Target, UPF0250 protein E8K88_15000 from Comamonadaceae: MTEQNTPQNSNDNPLDSVIEYPLDFPIKVMGLKSEEFLAAVKEIANKHDPEFDEATIELRDSREGKYQSVTITILATSRDHLDGIYRELTAHPLSKMVF

Starting nanobody, numbered sequentially along the chain: EVQLVESGGGLVQPGGSLRLSCAASGRFSRLDAMGWYRQAPGKGRELVAGIDLLAGYTGYADSVKGRFTISRDNAKNTLYLQMNSLRPEDTAVYYCAFILMLGTGEDDEDNAYWGQGTLVTVSS

Structure prediction before any mutation:
Amino acid sequence: MTEQNTPQNSNDNPLDSVIEYPLDFPIKVMGLKSEEFLAAVKEIANKHDPEFDEATIELRDSREGKYQSVTITILATSRDHLDGIYRELTAHPLSKMVF
Amino acid sequence: EVQLVESGGGLVQPGGSLRLSCAASGRFSRLDAMGWYRQAPGKGRELVAGIDLLAGYTGYADSVKGRFTISRDNAKNTLYLQMNSLRPEDTAVYYCAFILMLGTGEDDEDNAYWGQGTLVTVSS
Repeated sequence: MTEQNTPQNSNDNPLDSVIEYPLDFPIKVMGLKSEEFLAAVKEIANKHDPEFDEATIELRDSREGKYQSVTITILATSRDHLDGIYRELTAHPLSKMVF
Repeated sequence: EVQLVESGGGLVQPGGSLRLSCAASGRFSRLDAMGWYRQAPGKGRELVAGIDLLAGYTGYADSVKGRFTISRDNAKNTLYLQMNSLRPEDTAVYYCAFILMLGTGEDDEDNAYWGQGTLVTVSS
């Protein structure tokens, strides 16, 4: 059960130990600029956050227009939730860098 | 304001290793991420590694994946880039930067907090 009491410890990343969920969490995704790339990022965001608001997306093109950085803000509910989002974004063929 | 000081560059043989450091000082209230950029002679500046400052997620350019590791020492406000298995094509000036302007319509040169850079030369 996700509600059962789990022993607290300090075995994780120190930054992770001070994060209080839930929180709005920005994730930066860079890829080759295309409608397909942006659509893929939106699809993953909506999958992991049903309340994801596309109006909060921040876009930036590289100087020559080849790459696009997409920042999505997700309501993160746990480290496992974030890990799942990062894993899916990182694994997507159109995604070049995620952090 | 924010100041960044890179160090650790030098001359190294192919296959060698270097560890770059970036000491950060000043105010950090607007910082989501940091990264390492590099600029080879005659080329544009490229992002090679980034780290999220809240949860520590990392990302790498394909050209350095598996060879470079970005990390941060929160207690020292220091960003690191461990570079292993160096190749001649890794020769560049490496810059530490705060990545706070990526998504708001500003140009790449408006990543406002850059260090002076540290030269890495990979040559036999």

All structures and effects on binding described here are computed predictions, not measurements.

## Mutant 1: Y57W

Binder Y57, in CDR2, lies against the target's helical residues R79, L82, D83 and Y86, and hydrogen-bonds to R79 and D83. With tryptophan in its place, predicted affinity is much lower, and the model finds no reliable binding mode. Tryptophan is still aromatic, but it is larger and lacks the hydroxyl, so it probably cannot reproduce tyrosine's combination of fit and hydrogen bonding.

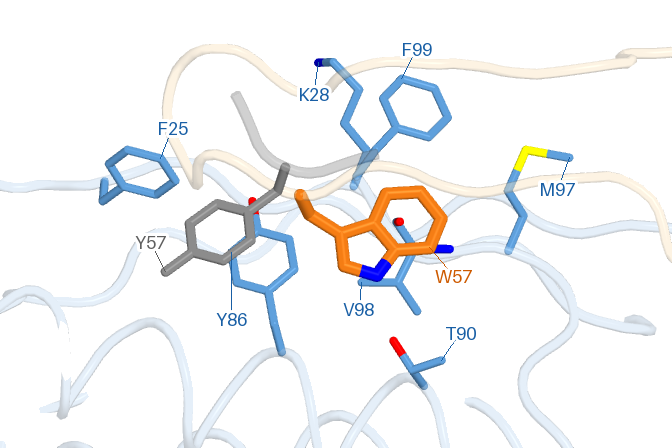
Y57W overlaid on the earlier pose near target F25, Y86 and F99, with the old side chain gray, the new one orange and target residues blue. These views use one predicted model apiece and draw its polar contacts as dashes; the text follows the consensus of the predictions, so the two can differ.

## Mutant 2: L102N

In CDR3, binder L102 only grazes target K28, R60 and S69. Changing it to asparagine gives higher predicted affinity. N102 is also loosely engaged, now near target P26, E58, T71 and T73. Elsewhere, binder L31 meets target P26, L54 reaches I19, and G103 forms a backbone hydrogen bond to R60, while binder N74 leaves target L15. A small polar residue may suit these polar surroundings and let neighbouring residues settle better. This mutant becomes the working design.

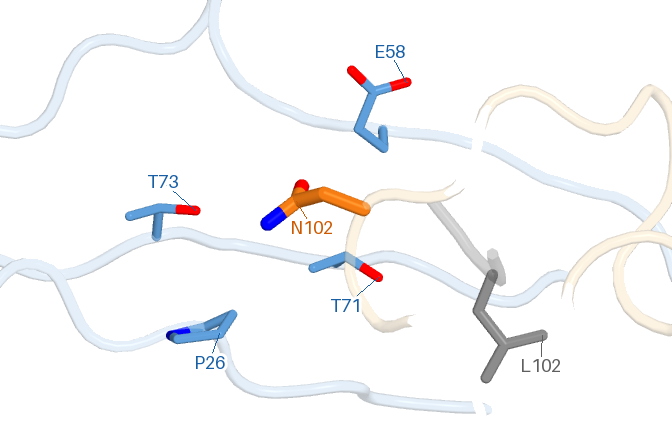
L102N, with the old binder overlaid on the new pose, near target P26, E58, T71 and T73.

## Mutant 3: D52Y

This change puts tyrosine at binder D52, a CDR2 residue resting against target F25. Predicted affinity drops sharply. Y52 keeps F25, adds F99 and hydrogen-bonds to the target backbone at P26, but binder L54 loses target F25 and binder M101 loses target I27. The large ring seems to make its contacts at its neighbours' expense. The working design keeps D52.

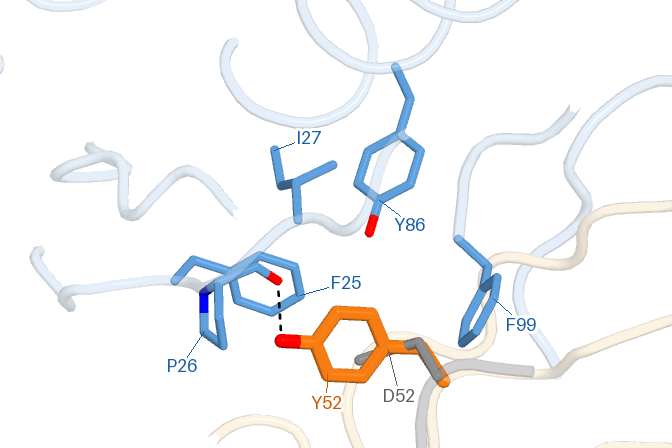
D52Y among target F25, P26, I27, Y86 and F99.

## Mutant 4: Y57W and I99L

Tryptophan replaces binder Y57 on the target helix, and leucine replaces I99, a CDR3 residue touching target F99. The pair has far lower predicted affinity than the working design, with no trustworthy placement on the target. Y57W had a similar effect alone and could explain the whole loss, so little is learned about leucine at 99.

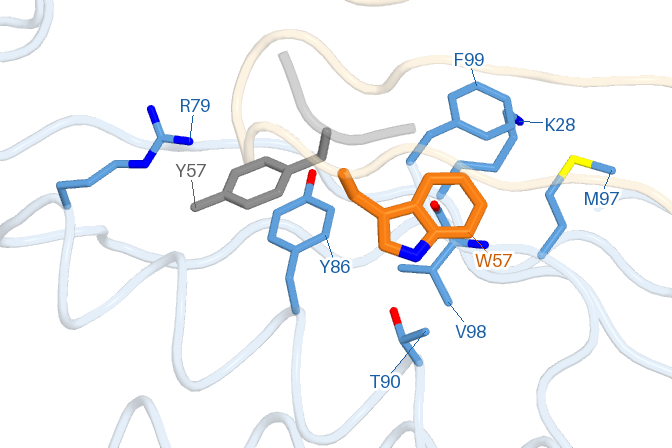
Y57W overlaid on the earlier pose, near target R79, Y86, M97 and F99.

## Mutant 5: Y57R

Arginine takes the place of binder Y57, the ring that joins target R79, L82, D83 and Y86. Predicted affinity is much lower. The nanobody docks differently, with R57 against target L15, F25, Y86 and F99 and hydrogen-bonded to Y86. Although arginine could in principle pair with target D83, it does not here. A flexible, charged chain is probably a poor substitute for the tyrosine ring.

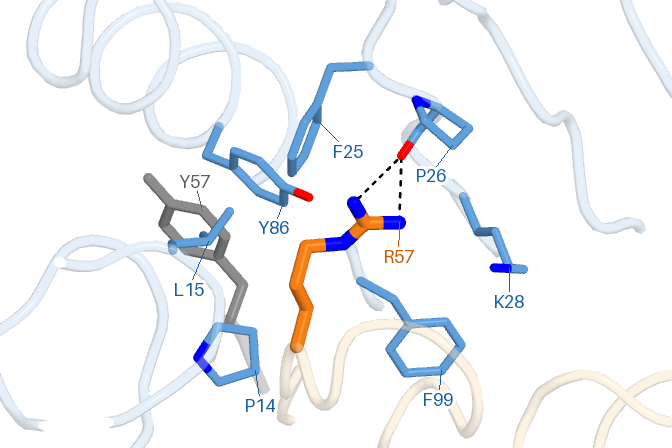
Y57R with target L15, F25, Y86 and F99.

## Mutant 6: L31H and L54D

Binder L31, in CDR1, touches target P26, and L54, in CDR2, sits against target I19 and F25. They become histidine and aspartate. The result is a large fall in predicted affinity and an unresolved binding mode. Both changes bring polar groups to nonpolar surface, and burying a carboxylate beside F25 would be especially costly, but their effects cannot be separated.

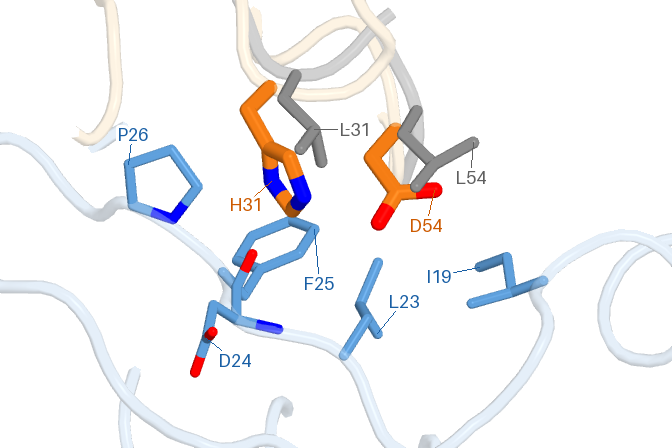
L31H and L54D overlaid on the earlier pose, near target I19, F25 and P26.

## Mutant 7: D52Y and D108T

Tyrosine replaces binder D52 beside target F25, and threonine replaces D108 in CDR3. In the working design, D108 forms a salt bridge with target K28, a backbone hydrogen bond with D61 and a hydrogen bond with S69. Predicted affinity falls far, and the model cannot settle on a complex. Threonine cannot keep the salt bridge, but D52Y alone is enough for a large loss.

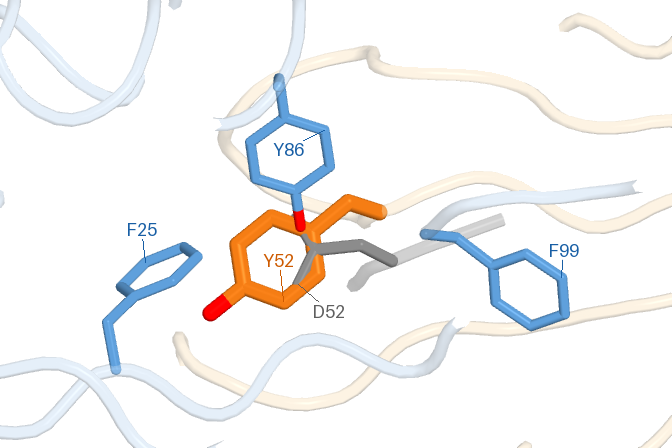
D52Y near target F25, Y86 and F99.

## Mutant 8: E106D

Binder E106, in CDR3, has only a glancing contact with target R60. Shortening it to aspartate leaves predicted affinity about the same. D106 stays at the fringe of R60 with the same charge, so side-chain length probably matters little here. The working design retains E106.

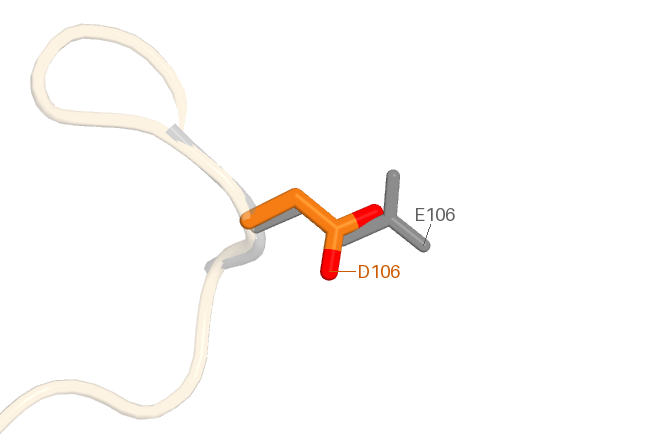
E106D, with no target residue close enough to be drawn.

## Mutant 9: L54M and Y57R

Two CDR2 residues change: L54, which covers target I19 and F25, becomes methionine, and Y57, on the target helix, becomes arginine. Predicted affinity comes out far lower. The binder adopts another pose, in which M54 has no persistent partner and R57 touches target Y86 and F99, hydrogen-bonding to Y86. This resembles Y57R alone, so methionine cannot be judged separately.

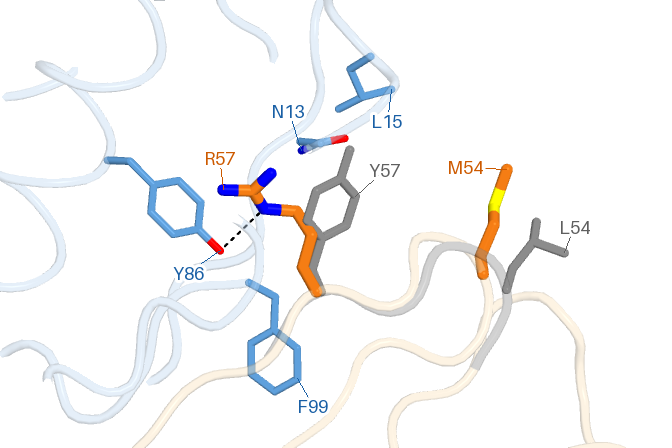
L54M and Y57R, with the old binder overlaid on the new pose, near target N13, L15, Y86 and F99.

## Mutant 10: D107R and D108P

In CDR3, D107 forms a salt bridge with target R63, and D108 bonds to target K28, D61 and S69. They become arginine and proline. Predicted affinity is essentially unchanged. R107 makes no lasting contact, P108 merely brushes target D61, and binder E109 and D110 also let go of R63. The contacts do not explain why so many losses cost so little; perhaps these exposed polar interactions contribute little overall. Neither change is kept.

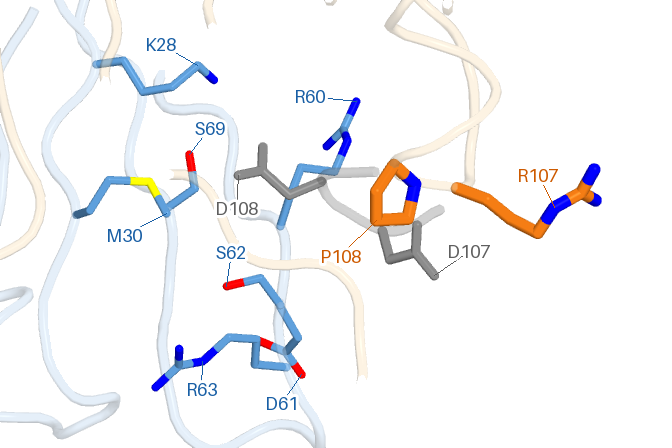
D107R and D108P near target K28, R60, D61, R63 and S69.

## Mutant 11: Y57S and G105E

Serine replaces binder Y57 at the target helix, and glutamate replaces G105, whose backbone in CDR3 hydrogen-bonds to target R60. Predicted affinity is much lower, and no dependable pose emerges. Serine has a hydroxyl, but probably lacks the reach and surface to do tyrosine's job. Losing glycine's flexibility may also contribute.

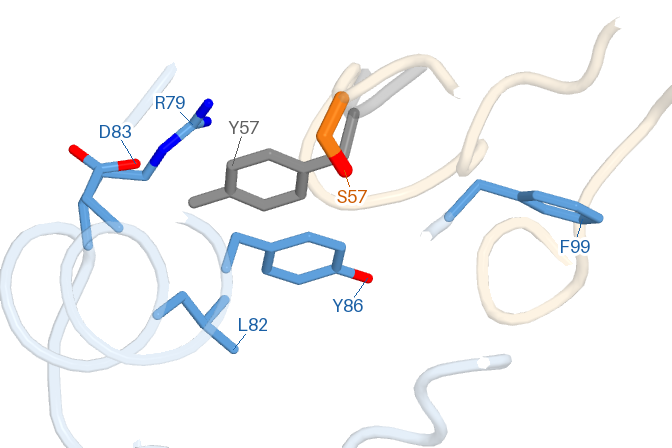
Y57S overlaid on the earlier pose, near target R79, L82, D83 and Y86.

## Mutant 12: L54I and G105R

Binder L54, against target I19 and F25, becomes isoleucine, while G105, backbone-bonded to target R60, becomes arginine. A steep drop in predicted affinity follows. The pose shifts and neither new residue holds a stable contact. Binder L31 also loses target P26, and D107 loses R63. Isoleucine's branching near the backbone may fit poorly, or arginine may be repelled by the target's arginines; the pair does not tell which.

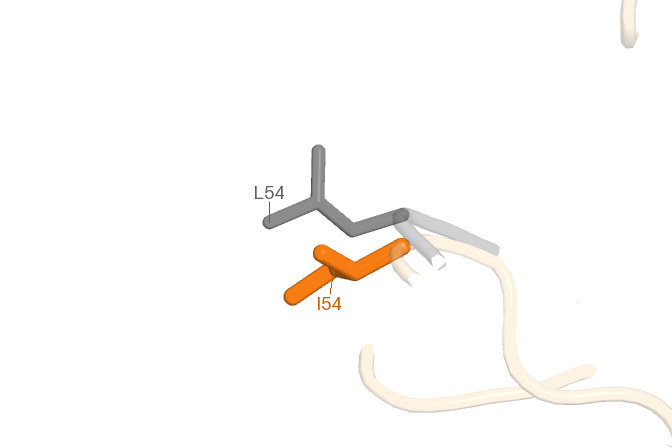
L54I, with the old binder overlaid on the new pose and no target residue close enough to be drawn.

## Mutant 13: G59E

Binder G59, in CDR2, lies just within reach of target M97, V98 and F99. With glutamate there, predicted affinity is far lower and the binder's placement is uncertain. Glycine probably leaves room for this hydrophobic strand, whereas glutamate adds both bulk and charge. A position with little contact can still be tightly constrained.

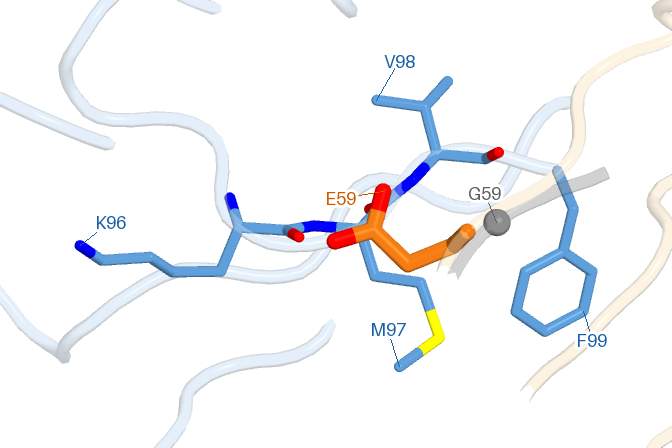
G59E overlaid on the earlier pose, beside target K96, M97, V98 and F99.

## Mutant 14: L54I and N111E

Isoleucine replaces binder L54 at target I19 and F25, and glutamate replaces N111, a CDR3 residue that skims target R60. The mutant has much lower predicted affinity and no convincing docked structure. Both mutants containing L54I lose heavily, which suggests that leucine's shape matters, although L54I is never tested alone.

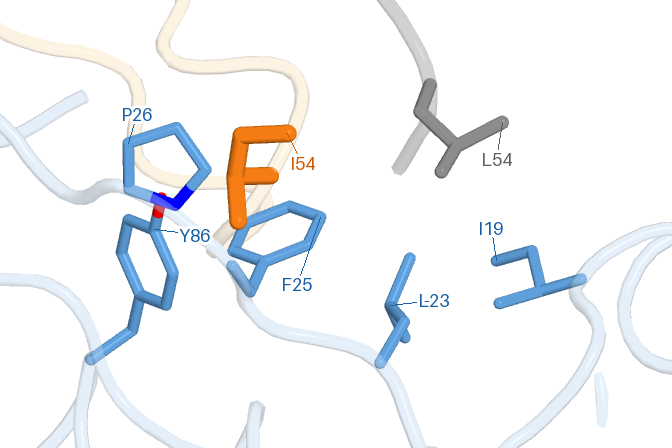
L54I overlaid on the earlier pose, near target I19, L23, F25 and P26.

## Mutant 15: A55L and D107Y

Binder A55, in CDR2, touches target F25 and makes a backbone hydrogen bond to R79, while D107 forms a salt bridge with target R63. They become leucine and tyrosine. Predicted affinity is higher. L55 lies against target I19, F25 and R79, without the hydrogen bond. Y107 rests on R63 without the salt bridge, and binder D108 now also fits against target S69. Leucine plausibly covers more of the hydrophobic patch, and an aromatic ring can pair well with arginine, but neither change can take sole credit. Both enter the working design.

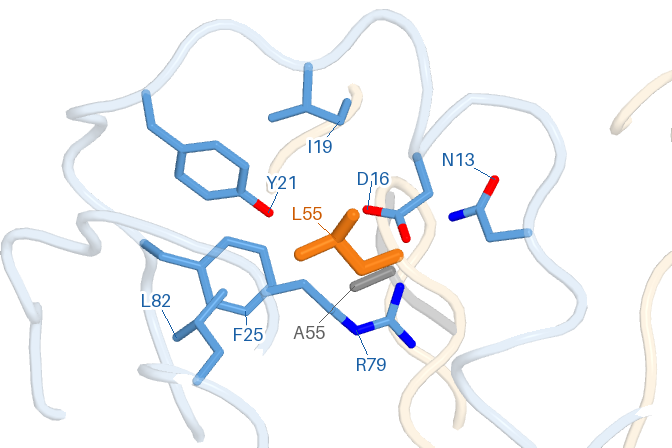
A55L near target I19, Y21, F25, R79 and L82.

## Mutant 16: Y57S and G105N

Binder Y57, which now touches target F25 as well as the helix, becomes serine. G105, still backbone-bonded to target R60, becomes asparagine. Predicted affinity is far below that of the working design, and the complex is poorly defined. Removing the ring is a likely cause, though a side chain at 105 could also disturb CDR3.

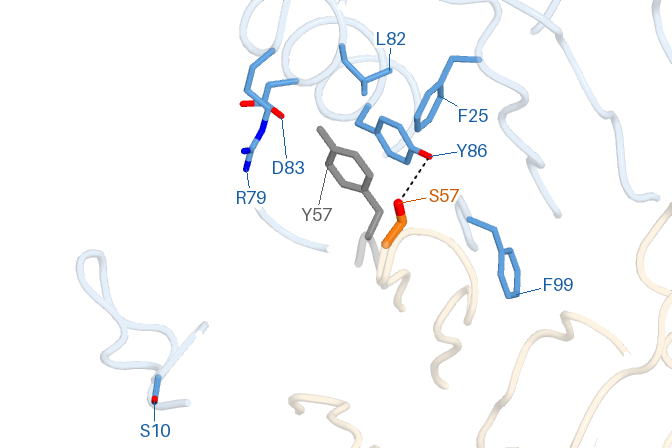
Y57S near target F25, R79, L82, D83 and Y86.

## Mutant 17: Y57I and D110L

Isoleucine replaces binder Y57 between target F25 and the helix, and leucine replaces D110, a CDR3 residue salt-bridged to target R63. Predicted affinity is much lower, with no credible pose. Isoleucine offers neither a ring nor side-chain hydrogen bonds, which probably matters more than the lost salt bridge, since mutant 10 gave that up at little cost.

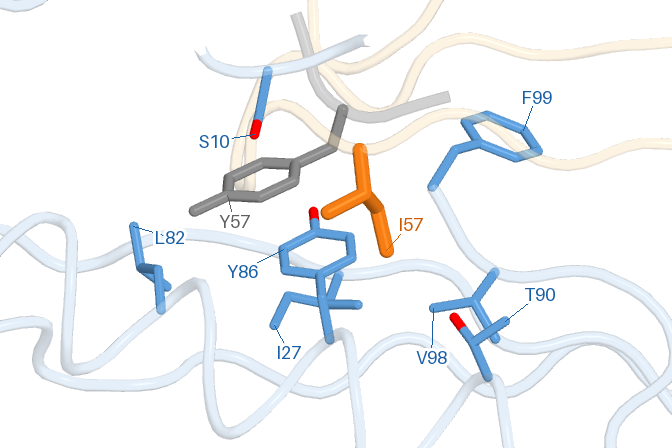
Y57I overlaid on the earlier pose, near target I27, L82, Y86 and F99.

## What this target wants

The best design is mutant 15, carrying A55L, L102N and D107Y. Its modelled interface is confident, and its predicted affinity is much higher than that of the starting nanobody.

Final sequence: EVQLVESGGGLVQPGGSLRLSCAASGRFSRLDAMGWYRQAPGKGRELVAGIDLLLGYTGYADSVKGRFTISRDNAKNTLYLQMNSLRPEDTAVYYCAFILMNGTGEYDEDNAYWGQGTLVTVSS

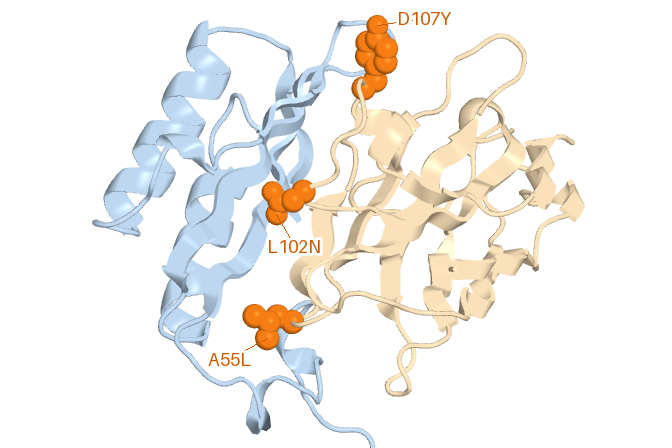
The whole final complex, with the target pale blue, the binder pale orange and side chains that differ from the start as orange spheres.

The predictions favor tyrosine at binder 57, where it contacts target F25, L82 and Y86 and hydrogen-bonds to R79 and D83. Every mutant replacing it has far lower predicted affinity, including the single changes to tryptophan and arginine.

Around it, they favor nonpolar contact with the target's hydrophobic surface. Binder L54 and L55 cover target I19 and F25, and L31 meets P26. Binder A33, L47, I99 and M101 gather around target F99, with L47 also reaching M30 and M97. The support for individual leucines at 31, 54 and 55 comes only from paired changes.

In CDR3, the predictions favor asparagine over leucine at 102, and the best design keeps G103 and G105 backbone-bonded to target R60. Binder positions 106 to 108 appear more tolerant: the salt bridges to target K28 and R63 can go with little predicted cost, and Y107 is accommodated against R63.

The changes to avoid are replacing binder Y57, putting a bulky ring at 52 and adding glutamate at 59. Altering L54 or G105 also looks risky, though neither is changed alone.